Client: This site on an aspartate/glutamate racemase family protein from Actinomycetes is largely hydrophobic, with a strand whose backbone offers hydrogen bonds. How does a binder cover the greasy surface while satisfying those polar groups?

The target: MRIVVTNCNTTQEMTEEIVRGARAAAGPGTAVTGLTPEWGPESAESWLDSYLSAAAVMDALRTYAGPPYDAVVMAGFGEHGREGVRELVDVPVVDITEAAAHLACLLGRRYGVVTTLERSCGQIEDSLELAGVGRNCAAVVGTGLGVLDLGDAERTEAAFLAAAERARLAGAEVLVLGCAGMTGLQRAVGDKL

My starting 63-residue minibinder: SIVVLNPIRVAIRFLEYFFDDDDDVLEEAARRARTDDGRAEFLIVLMARRMRDRWRRRRRRRR

Consultant: Every structure and binding outcome here is computed, and none is measured. The binder's opening loop pairs with the backbone of target L175 and L177. Its first helix crosses target I3, V73, V94 and I96, and its third covers target L103, L106 and L107. Each variant is compared with the parent, the best design so far.

Client: Is the interaction likely to be reinforced by N6L, A11Y and E16D?

Consultant: No, likely undermined severely. The variant cannot be placed reliably, so its contacts are unknown. Binder N6 only grazes the target, but A11 nestles against target V73 and V94, and E16 hydrogen-bonds to target G27 and T30. Tyrosine may be too bulky, or aspartate too short.

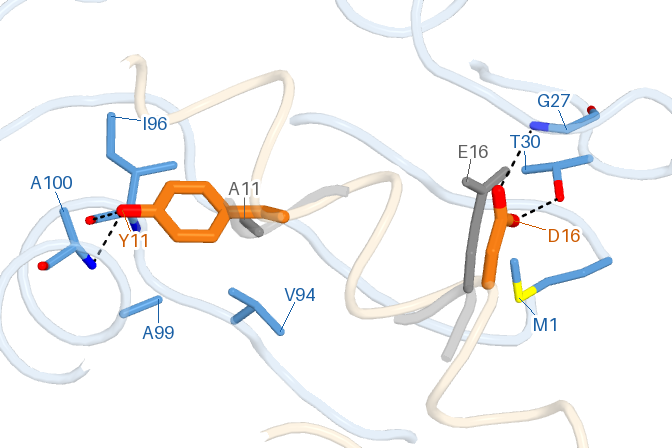
A11Y and E16D, with old side chains gray, new ones orange and target residues blue, including G27, T30 and V94. The close-ups each come from a single predicted structure, whose polar contacts are dashed; only those that persist from model to model count as bonds in the text.

Client: Hypothetically, would L5A, R13S and E16A make binding worse or better?

Consultant: Far worse, by prediction. Binder L5 sits among target L103, A104, L107 and V174. Alanine leaves that pocket and loses its backbone bonds as the loop shifts, suggesting that leucine anchors it. Binder A16 also loses glutamate's hydrogen bonds, and S13 has no lasting contact.

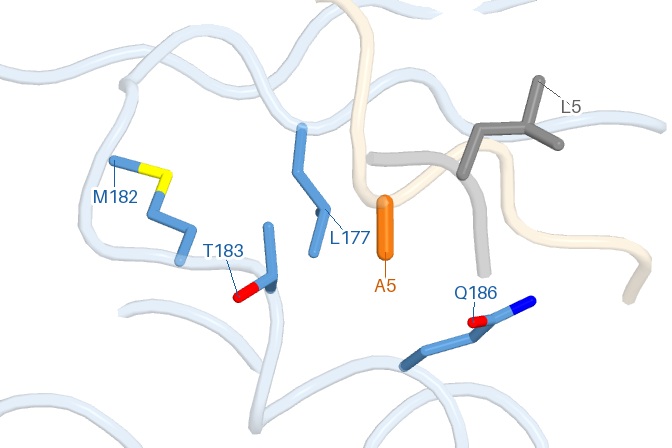
L5A, with the old binder laid onto the new pose, near target L177, T183 and Q186.

Client: Would the V10A, L43V variant bind better or worse than the parent?

Consultant: Worse, as modelled. In the first helix, binder V10 covers target A99 and L103, while alanine only brushes L103. Binder V43 keeps target L106 and L107 and adds L103, so lost packing at position 10 is the likelier cause.

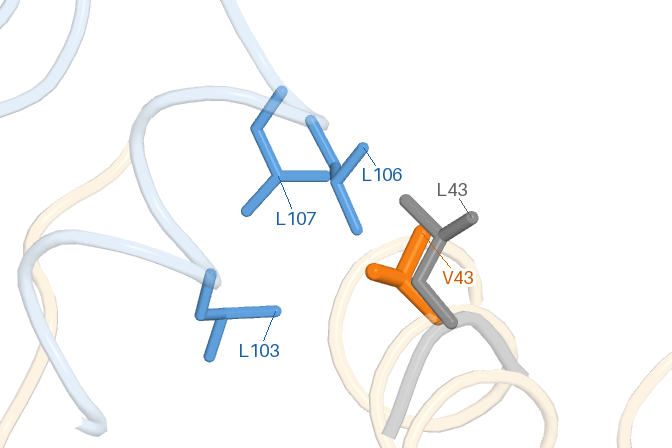
L43V beside target L103, L106 and L107.

Client: Before I order L5F with R13M, does the pair hurt binding?

Consultant: Yes, predicted binding suffers greatly. Binder F5 keeps the backbone bonds and adds target A100 and V176, while M13 loses a marginal contact. Those contacts don't explain the drop, though the ring may displace the loop, where binder V3 and V4 lose some packing.

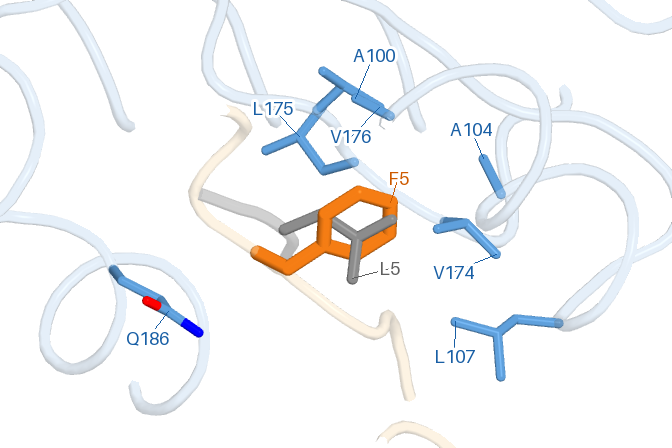
L5F among target A100, A104, L107, V174 and V176.

Client: Are L5V and E16H likely to reinforce the interaction?

Consultant: No, they likely leave it as is. Binder V5 retains the backbone pairing and meets target A100, L103 and V176, so a smaller branched side chain seems adequate. Binder H16 loses glutamate's hydrogen bonds, perhaps offset by a new one from R13 to the backbone of target A25.

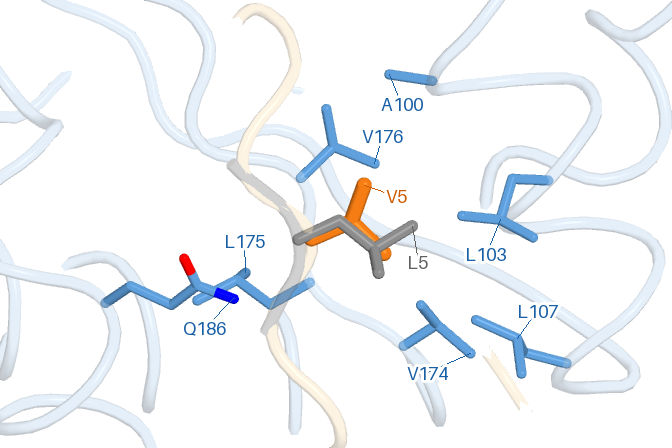
L5V among target A100, L103, V174 and V176.

Client: Would R9Y with E16H make binding worse or better?

Consultant: Neither, by prediction. Binder Y9 rests on target A25 as arginine does. Histidine again gives up the bonds to target G27 and T30, which look dispensable, although binder R13 gains a bond to target A25 and binder R62 a salt bridge to target D90.

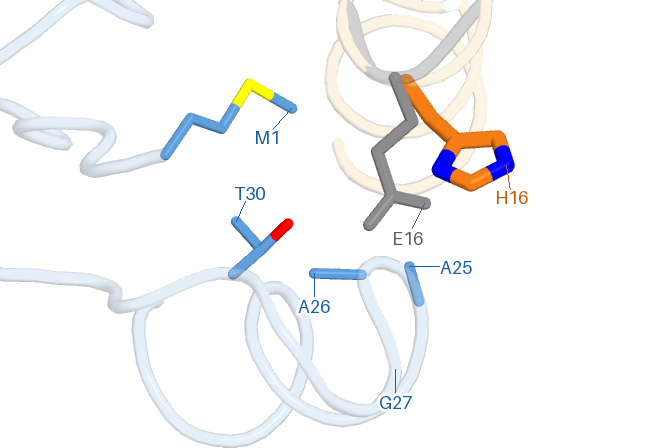
E16H near target M1, A26, G27 and T30.

Client: How would the L5Y, F19K, R62D variant compare with the parent?

Consultant: It is expected to bind far worse. Binder Y5 keeps its backbone bonds but loses target A104, and its polar ring may suit the pocket poorly. Binder F19 spans target M1, D70, A71 and P92, whereas lysine keeps only M1. Binder D62 loses a faint contact with target D90, a like charge.

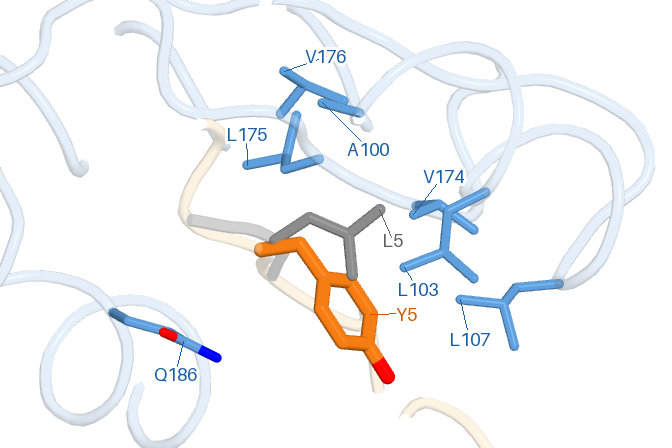
L5Y among target L103, L107 and V174.

Client: Before R39M and L43I go on the order sheet, do they hurt?

Consultant: No, they are predicted to be essentially neutral. In the third helix, binder position 39 skims target L107 either way. Binder I43 keeps target L106 and L107 and adds L103, apparently an equivalent hydrophobic cover.

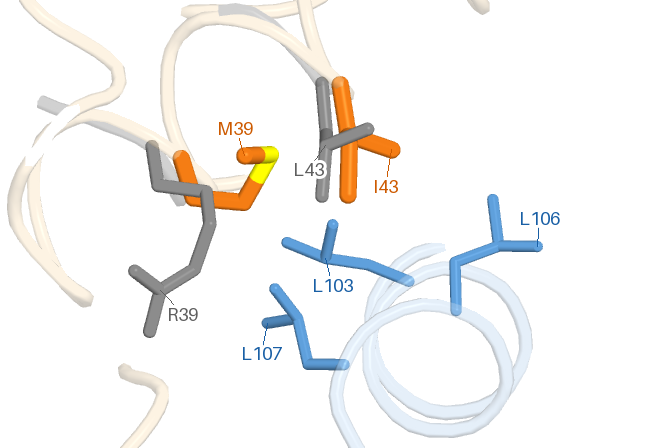
L43I and R39M beside target L103, L106 and L107.

Client: Is the interaction likely to be reinforced by R13K and M47R?

Consultant: No, likely undermined. Binder M47 lies across target H102, L103 and L106, while arginine hardly reaches H102. Binder position 13 stays peripheral, so the probable cost is trading a nonpolar cover for a charge.

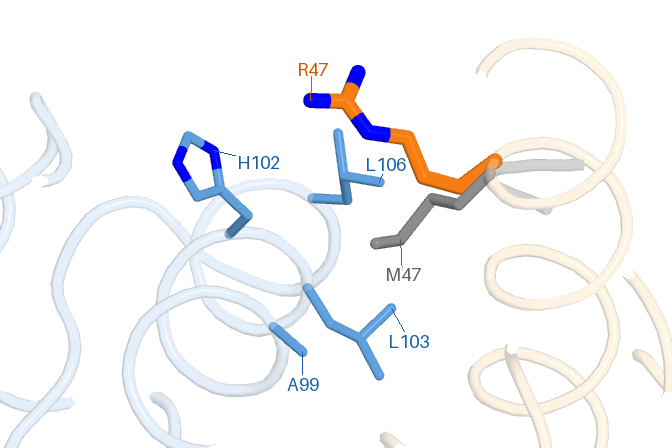
M47R near target H102, L103 and L106.

Client: Hypothetically, would P7M, F19R and A40I make it worse or better?

Consultant: Worse, as computed. Binder M7 keeps proline's partners and adds target V176 and G178. Binder R19 forms a salt bridge with target D70 but abandons A71 and P92, and binder I40 loses target L107. The new contacts apparently don't repay the lost packing.

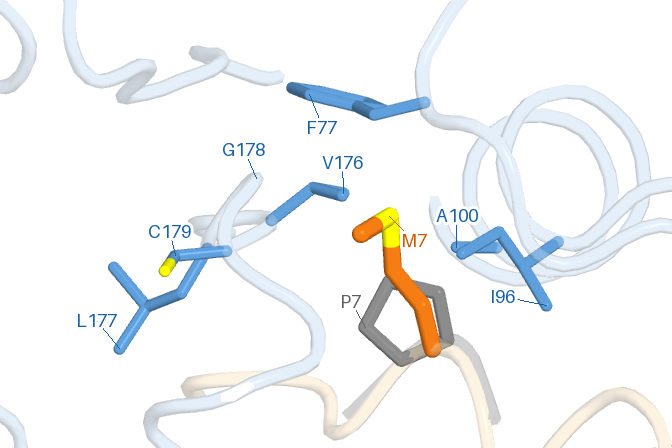
P7M among target F77, I96, V176 and L177.

Client: Would the V3Q, N6D variant bind better or worse than the parent?

Consultant: Better, by prediction, so it becomes the parent. In the opening loop, binder Q3 gives up valine's contact with target V174 but keeps the backbone bond to L175. Binder D6, like asparagine, lightly touches target T183 and Q186. Elsewhere, binder I2 gains target R168, and binder D37 forms a salt bridge with target R187. Polar side chains may suit these margins, but neither edit can be credited alone.

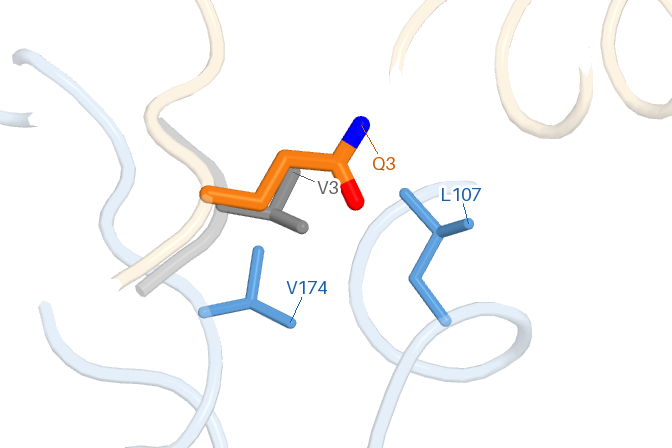
V3Q beside target L107 and V174.

Client: Before I order F14L, L15I and R59K, do they hurt binding?

Consultant: No, they are predicted to help, and all three join the parent. Binder I15 keeps target I3, A71 and V94 and adds V73, perhaps fitting the strands more closely. Binder L14 still covers target V94, now joined by binder M51, and K59 preserves the salt bridge to target D90.

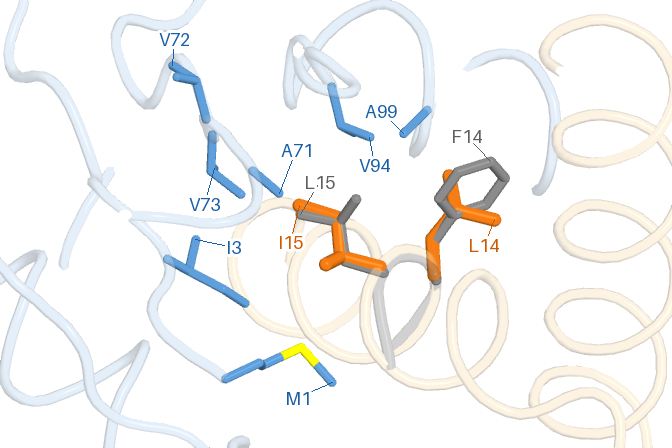
L15I and F14L against target I3, A71, V73 and V94.

Client: Are S1G, A11G and F18M likely to reinforce the interaction?

Consultant: No, it likely stays as is. Binder G1 loses a backbone bond to target L193, and G11 loosens contact with target V73, V94 and I96. Binder M18 still covers target P92. The contacts don't show why these losses are tolerated.

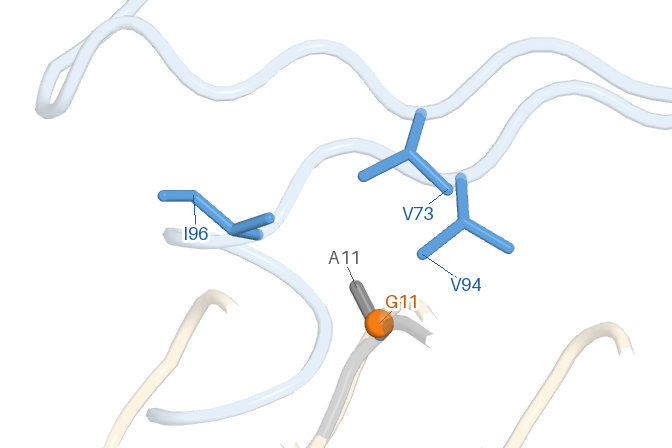
A11G near target V73, V94 and I96.

Client: Would P7K, A11P and F19Y make binding worse or better?

Consultant: Worse, as modelled. Binder K7 hydrogen-bonds to the backbone of target L177 and C179 but loses A100 and V176. Binder P11 adds target A99, and Y19 bonds to target D70. Meanwhile, binder L5 loses target L107 and its backbone bond to L177. That disruption, or proline straining the helix, may outweigh the gains.

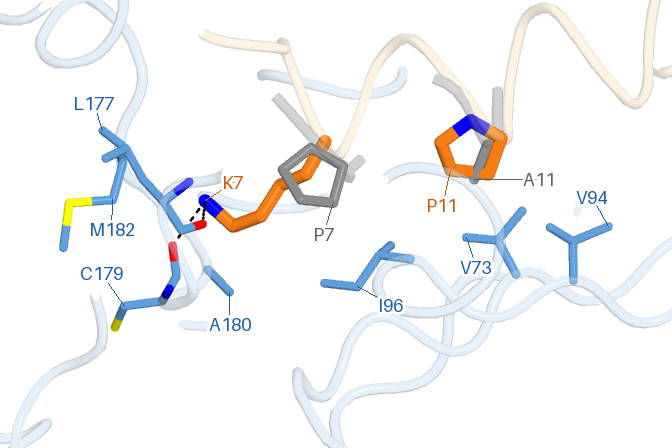
P7K and A11P near target V73, V94, L177 and C179.

Client: Would the S1G, Q3L, L5I variant bind better or worse than the parent?

Consultant: About the same, by prediction. Binder I5 keeps its backbone bonds and trades target L107 for A100 and V176, while binder L3 picks up that leucine. Binder G1 loses its bond to target L193. The pocket again seems to accept a branched aliphatic side chain.

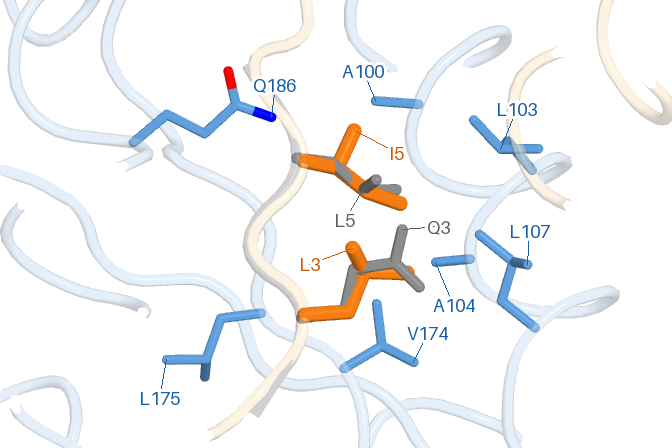
L5I and Q3L among target A100, L103, L107 and V174.

Client: Which design comes out best overall?

Consultant: The one carrying V3Q, N6D, F14L, L15I and R59K. It is predicted to bind better than the start, with a confidently modelled interface in which binder D6 hydrogen-bonds to target T183.

Its sequence: SIQVLDPIRVAIRLIEYFFDDDDDVLEEAARRARTDDGRAEFLIVLMARRMRDRWRRRKRRRR

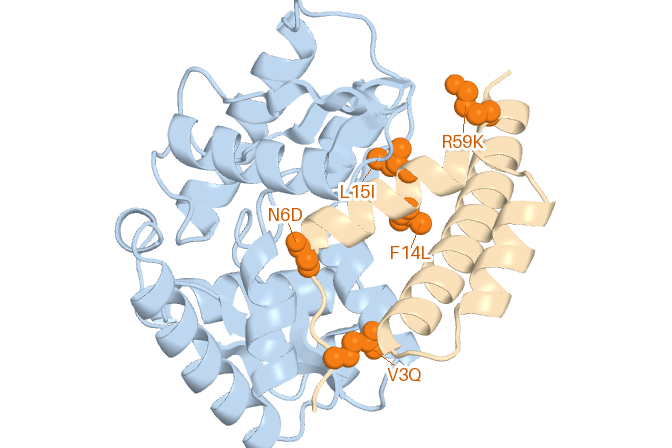
The final complex, with the target pale blue, the binder pale orange and side chains that differ from the start as orange spheres.

Client: So what does this target want from a binder?

Consultant: The predictions favor an opening loop paired with target L175 and L177, anchored by leucine, isoleucine or valine at binder position 5, with polar residues welcome at 3 and 6. In the binder's first helix, they favor compact nonpolar P7 and V10, a small residue at 11, aliphatic side chains at 8, 12, 14 and 15, and phenylalanine at 19. Its third helix does best with leucine or isoleucine at 43, methionine at 47 and a positive charge at 59, facing target D90.

They argue against alanine or aromatics at binder position 5, long side chains at 7, alanine at 10, tyrosine or proline at 11, and positive charges at 19 or 47. Because every variant combines edits, each of these preferences remains an inference.